Client: Which surface of the target does this nanobody cover?

Consultant: It covers a largely aromatic patch of strands, with neighboring helix and loop residues, on 3-demethylubiquinone-9 3-methyltransferase. All structures and binding outcomes here are computed, not measured.

Client: The target sequence is: MDSARVHNFTFNEAISFMVHCEMQEEIDYYWGKLSADPKAEQCGWLKDKYGLSWQIVPTVMEEMLRDRDKKRLARVTEAFLKMKKFDIEVLKKAYKGESGA

The starting nanobody is: QVQLVESGGGLVQAGGSLRLSCAASGRTFSIAAVGWFRQAPGKEREIVGAIDWSSGSTYYADSVRGRVTISRDYAQNTVYLQMNSLKPEDTAVYYCAAADLYPSEDSRYGDPFDYWGQGTQVTVSS

Computed backbone of the complex, before any changes:
């Protein structure tokens, strides 16, 4: 067992800066502007060239995650856990149940 | 457009304290984060720390951890860098910088900070 678990705990507990985006173009803009370490990219998280951690989060996703429908919530959760940069259309399809994946 | 003006620099003896200010004006509601940077003669510019504008969460570089505090005065749109236990190696020009929430066509530089102040000199004598 190596230091990766300690770094993972530090990463998960690390302070992050947040950007809330309404449109995919905003997500793509901030992701391209800020991400400097491909290995840090996970579930909307990225690390910039200064070592700062950021979360680039679609506002619509916050609404989806508050839904009481357990089936929709489960589909959206399964979808975003596979993502690095969030894709709003994929999240919407999973929420609606239209994803074939 | 955001304008940043640093102040509070000067000469201080080792072990002393100094408080720097970064006054923001213009479209200040668009700021995502403010960072403090420094550049000593002959060295590359390095981050000192940063603060998330909305949450107040802070980050500090290892070289200054435990000796600096970054804070924000919401009423004056000002960010502070409180530096304690200053050492001669802290001598540098200190800059504040702001990361903007709105898209910029100049993002090709790969730098989160879009706006920079002109800097304030801090000199720590032994």
């Amino acid at each position: 067992m190596d230091s990766a678990r300690v770094h993972n705990f530090t990463f998960n507990e690390a302070i992050s800066f947040m950007v809330h985006c309404e449109m995919q173009e905003e997500i793509d803009y901030y992701w391209g502007k800020l991400s400097a370490d491909p290995k840090a990219e996970q579930c909307g998280w990225l690390k910039d060239k200064y070592g700062l951690s950021w979360q680039i989060v679609p506002t619509v996703m916050e609404e989806m995650l508050r839904d009481r429908d357990k089936k929709r919530l489960a589909r959206v959760t399964e979808a975003f856990l596979k993502m690095k940069k969030f894709d709003i259309e994929v999240l919407k399809k999973a929420y609606k149940g239209e994803s074939g994946a | 457009q955001v304008q940043l003006v640093e102040s509070g620099g000067g000469l201080v003896q080792a072990g002393g304290s100094l408080r720097l200010s970064c006054a923001a004006s213009g479209r200040t509601f668009s700021i995502a984060a403010v960072g403090w940077f420094r550049q000593a003669p002959g060295k590359e510019r390095e981050i000192v720390g940063a603060i998330d504008w909305s949450s107040g969460s802070t980050y500090y570089a290892d070289s200054v951890r435990g000796r600096v505090t970054i804070s924000r005065d919401y009423a004056q749109n000002t960010v502070y860098l409180q530096m304690n236990s200053l050492k001669p190696e802290d001598t540098a020009v200190y800059y504040c910088a702001a990361a903007d929430l709105y898209p910029s066509e100049d993002s090709r530089y790969g730098d989160p900070f879009d706006y920079w102040g002109q800097g304030t000199q801090v000199t720590v004598s032994s």

Consultant: Numbering runs sequentially along each chain, not by an antibody scheme. Each trial modifies the best design so far, the incumbent, and is compared with it.

Client: What does A32E+P112R do, in CDR1 and CDR3?

Consultant: It is predicted to weaken binding greatly and is dropped. Binder Ala32 only grazes target Trp54, while Pro112 nestles among target Leu34, Asp48, Tyr50 and Trp54. Arginine may fit poorly there, but the variant has no reliable pose, and neither mutation is isolated.

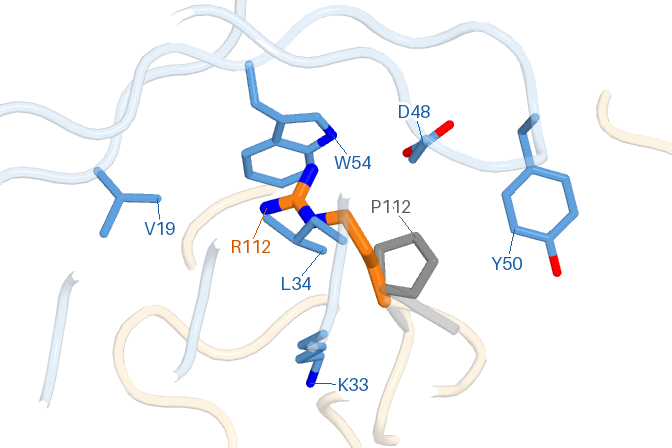
P112R is overlaid on the earlier pose by target Leu34, Tyr50 and Trp54, with the old side chain gray, the new orange and target residues blue. Dashes in these pictures mark polar contacts in a single prediction; a bond that most other predictions lack is treated as absent in the text.

Client: And A50F+S104T, in CDR2 and CDR3?

Consultant: A large predicted loss, so the starting design stays. Binder Ala50 lies against target Phe17 and Leu52, and Ser104 has a backbone hydrogen bond with target Tyr29. Phenylalanine could overcrowd alanine's space, though the pair yields no dependable structure to check.

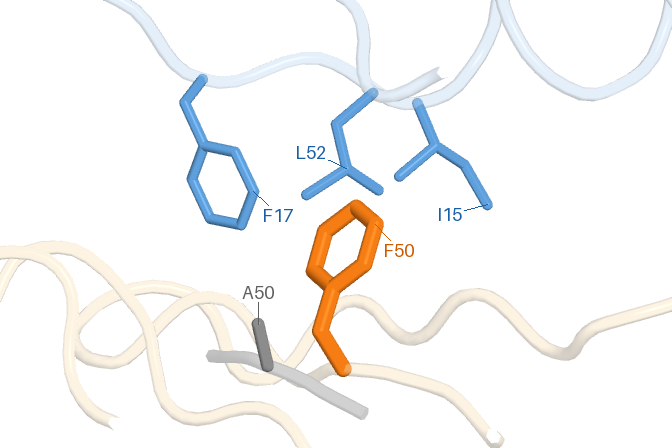
A50F is shown with target Ile15, Phe17 and Leu52.

Client: What about D52E, in CDR2?

Consultant: It is predicted to strengthen binding and becomes the incumbent. Both acids rest on target Phe17 and hydrogen-bond to the Met18 backbone. Glutamate's extra reach may improve that geometry, even though binder Ile47 loses contact with target Leu52, and binder Tyr102 its backbone bond with target Tyr30.

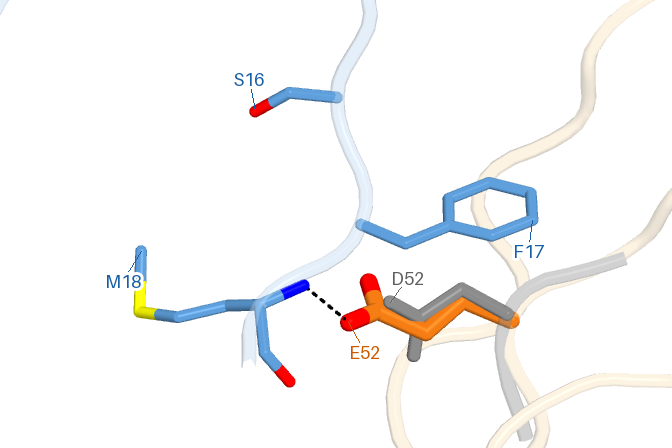
D52E appears beside target Ser16, Phe17 and Met18.

Client: How does Y59R+F113Y fare, in CDR2 and CDR3?

Consultant: It is expected to be a much weaker binder and is discarded. Binder Tyr59 and Phe113 lean on target Leu52 and Tyr50, respectively. Added charge or polarity may disrupt this packing, but the variant cannot be placed confidently.

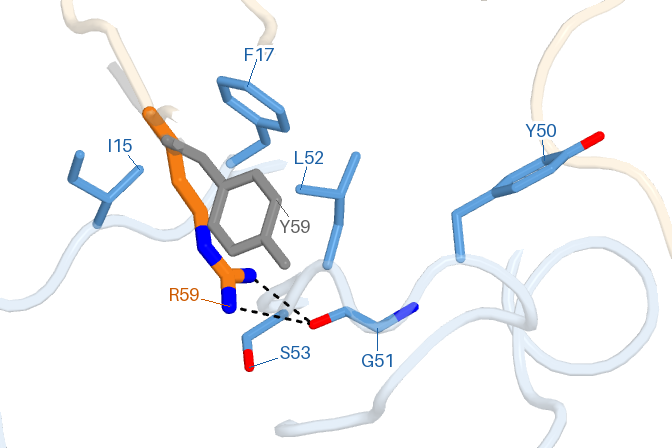
Y59R is drawn with target Phe17, Tyr50 and Leu52.

Client: And S107N, in CDR3?

Consultant: Predicted binding is essentially unchanged, so serine stays. Either side chain only brushes target Tyr29 and Lys33. Binder Asp111 stops packing against target Lys49, at no apparent cost.

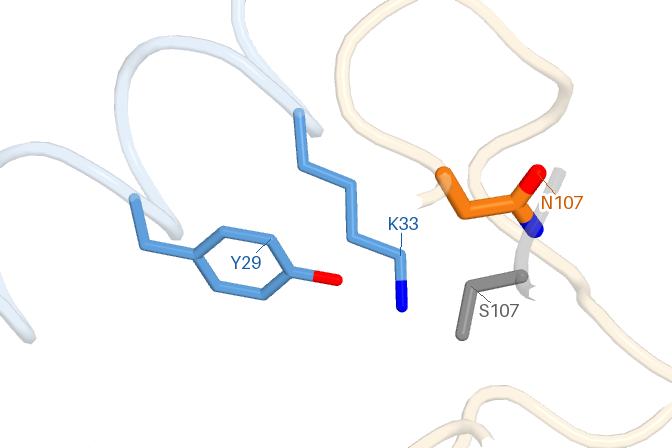
S107N is shown with target Tyr29 and Lys33.

Client: What comes of E52R+Y59W, both in CDR2?

Consultant: The variant is predicted to bind far more weakly and is set aside. Arginine reverses the charge facing target Phe17 and cannot accept a hydrogen bond from the Met18 backbone as glutamate can; tryptophan adds bulk by target Leu52. With no trustworthy pose, either could be responsible.

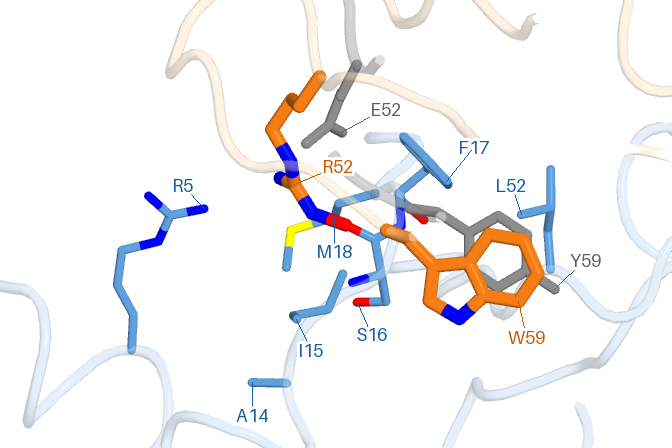
E52R+Y59W appears with target Phe17, Met18 and Leu52.

Client: What about A99L, in CDR3?

Consultant: It is predicted to be about neutral and is not kept. Leucine retains alanine's contact with target Trp54 and reaches Lys33, while binder Asp111 loses its packing against target Lys49. These changes may offset each other.

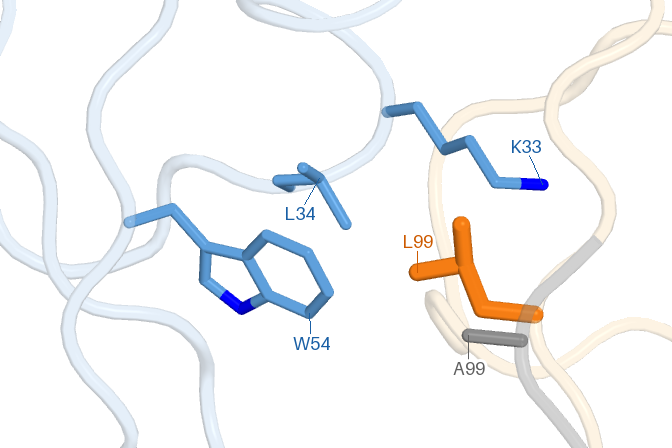
A99L is drawn with target Lys33, Leu34 and Trp54.

Client: And P112L alone?

Consultant: A large predicted loss, so proline stays. Its fit against target Leu34, Asp48, Tyr50 and Trp54 gives way to an uncertain pose. Since leucine is also hydrophobic, proline's compact ring or backbone restraint probably matters, which would fit the earlier arginine result too.

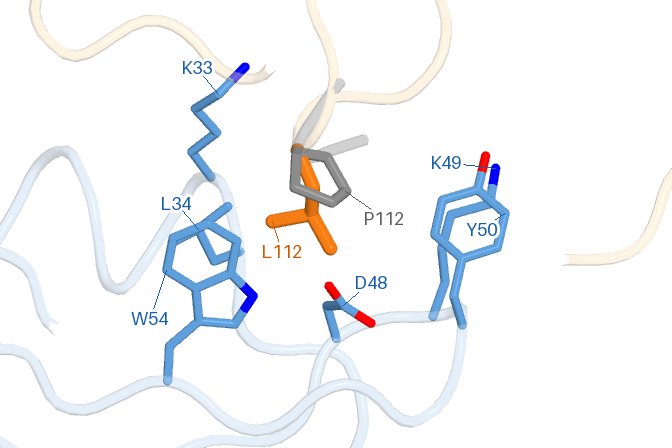
P112L is overlaid on the earlier pose by target Leu34, Asp48, Tyr50 and Trp54.

Client: How about A33F+R108S, in CDR1 and CDR3?

Consultant: The pair is predicted to weaken binding sharply and is rejected. Binder Phe33 keeps alanine's contact with target Phe17 and adds Trp54, and binder Ile47 and Tyr59 gain packing. However, binder Glu52 loses its hydrogen bond to target Met18, and position 108 its backbone bond with target Lys33. Extra packing apparently cannot compensate.

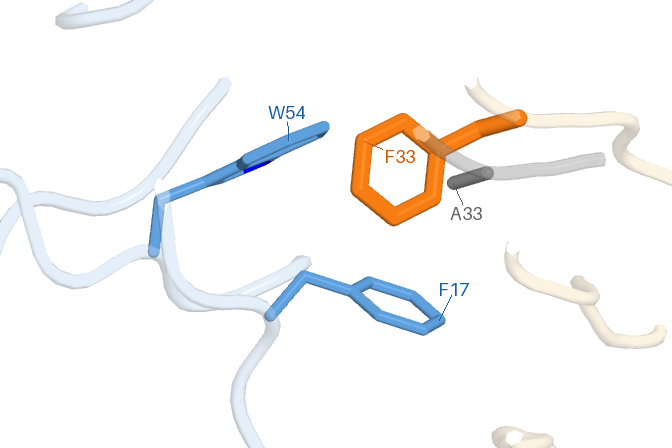
A33F is shown with target Phe17 and Trp54.

Client: What does I51L+L101Q do, in CDR2 and CDR3?

Consultant: It brings a large predicted loss, and the incumbent stands. Binder position 51 still skims target Phe17, position 101 keeps its backbone hydrogen bond with target Tyr30, and binder Tyr102 regains its own. The contacts do not explain this result.

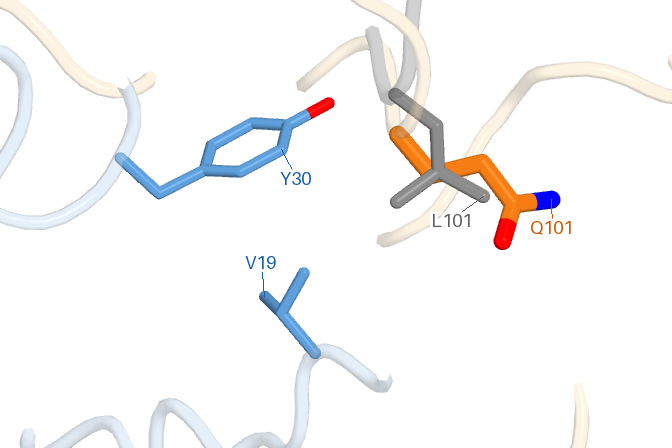
L101Q appears with target Val19 and Tyr30.

Client: And A99F?

Consultant: A predicted gain, making this the incumbent. Where alanine meets only target Trp54, phenylalanine also engages Val19, Tyr30 and Lys33. A broad, flat ring seems to fill this aromatic-lined space between strands and helix in a way leucine does not.

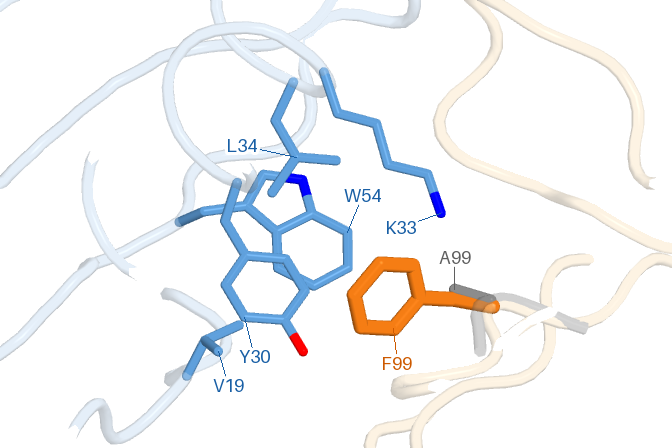
A99F is drawn among target Val19, Tyr30, Lys33 and Trp54.

Client: What about R108S by itself?

Consultant: Predicted binding holds level, and arginine stays. In this incumbent, neither residue has a lasting contact with the target. That casts suspicion on A33F in the earlier pair, although Arg108 does have a backbone bond in that background.

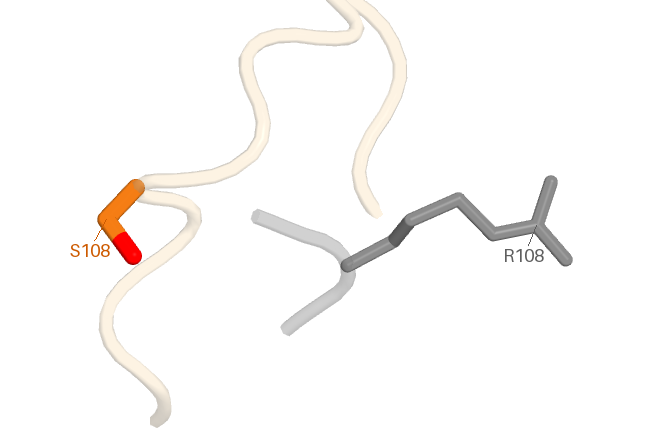
R108S is shown with the old binder overlaid on the new pose.

Client: How does A50V+F99V fare?

Consultant: It is expected to be a far weaker binder and is dropped. Binder Val99 only grazes target Trp54, giving up Val19, Tyr30 and Lys33. Binder Val50 adds target Leu52, but among other shifts, Glu52 loses its bond to target Met18. Removing the ring plausibly hurts, and crowding at position 50 may contribute.

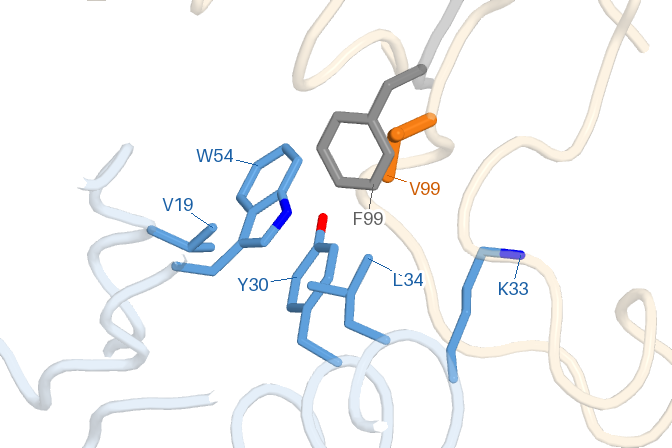
F99V appears with target Val19, Tyr30, Lys33 and Trp54.

Client: And S57L+G110S, in CDR2 and CDR3?

Consultant: This variant is predicted to bind more tightly, and both mutations carry forward. Binder Leu57 settles against target Ile15 and Phe17, which serine hardly reaches, while Ser110 loses glycine's faint touch on target Lys33. The added hydrophobic packing is a plausible cause, but neither mutation is tested alone.

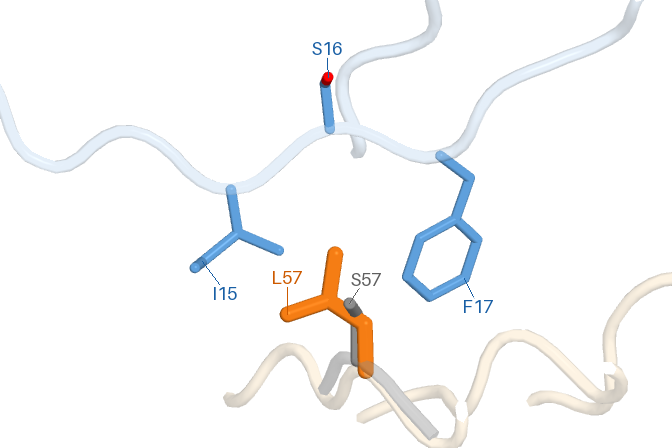
S57L is drawn with target Ile15, Ser16 and Phe17.

Client: What about V34M+D100E, in CDR1 and CDR3?

Consultant: No appreciable change is predicted, so neither is kept. Binder position 34 stays off the interface, and Glu100 merely skims target Tyr30 and Lys33. Binder Pro103 gains packing with target Tyr29 as Phe99 loses it with target Lys33, perhaps an even trade.

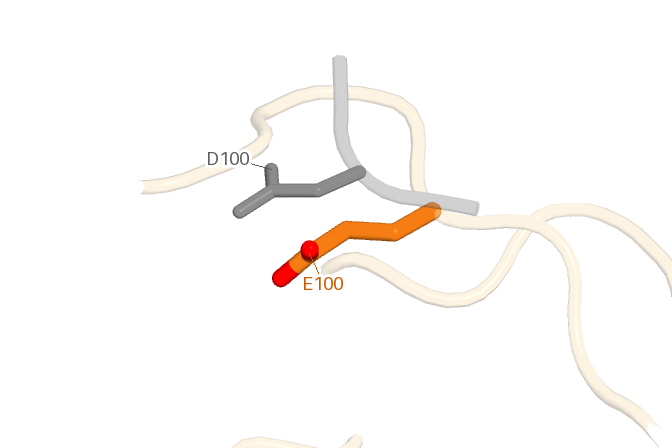
D100E is shown with no target residue near enough to draw.

Client: And D106S, in CDR3?

Consultant: It is predicted to bind about equally, leaving the incumbent in place. Aspartate makes no sustained contact, and serine only brushes target Tyr29, so this charge seems to matter little.

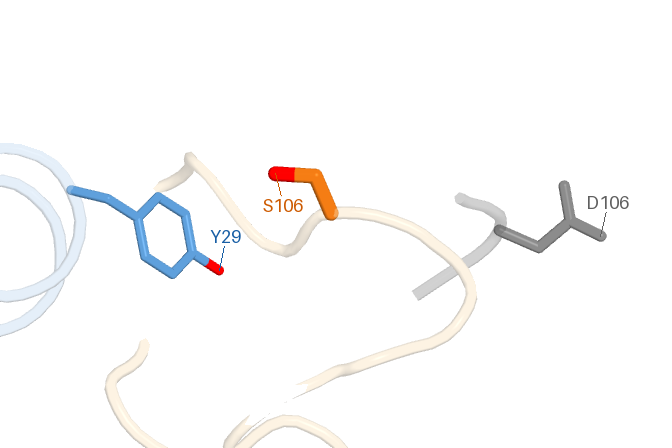
D106S appears by target Tyr29, with the old binder overlaid on the new pose.

Client: Which design is best overall?

Consultant: The one carrying D52E+S57L+A99F+G110S. It has a confidently modelled interface and is predicted to bind far more tightly than the start.

Its sequence is: QVQLVESGGGLVQAGGSLRLSCAASGRTFSIAAVGWFRQAPGKEREIVGAIEWSSGLTYYADSVRGRVTISRDYAQNTVYLQMNSLKPEDTAVYYCAAFDLYPSEDSRYSDPFDYWGQGTQVTVSS

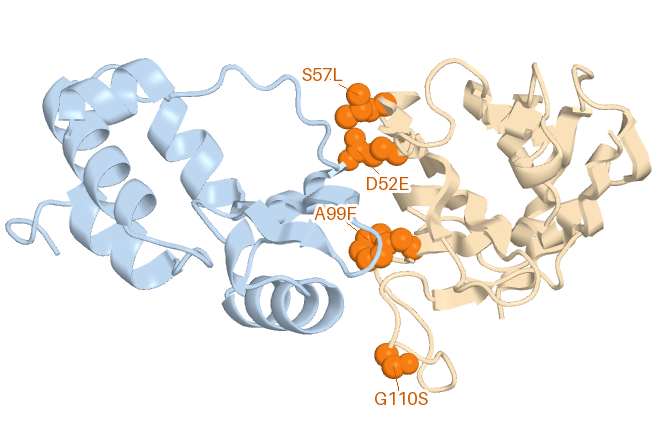
The final complex shows the target in pale blue and the binder in pale orange, with mutated side chains as orange spheres.

Client: What does this target want from a binder?

Consultant: The predictions favor closely fitted hydrophobic coverage. In CDR3, that means phenylalanine at 99 against target Val19, Tyr30, Lys33, Leu34 and Trp54, and proline at 112 against target Leu34 and the stretch from Asp48 to Tyr50. Binder Phe113 and framework Phe37, Ile47 and Trp116 surround target Tyr50.

Around target Phe17, they favor small alanines at binder positions 33 and 50, glutamate at 52 bonding to the target Met18 backbone, and leucine at 57, tested only alongside Ser110. Binder Tyr59 covers target Leu52, while binder Asp111 and Asp114 form salt bridges with target Lys49 and Lys33, respectively.

The predictions argue against replacing Pro112. Less certainly, because the evidence comes from paired mutations, they discourage bulk at binder positions 33 and 50, arginine at 52 or 59, and valine at 99. Mutations at peripheral positions such as 106 and 107 offer little predicted benefit.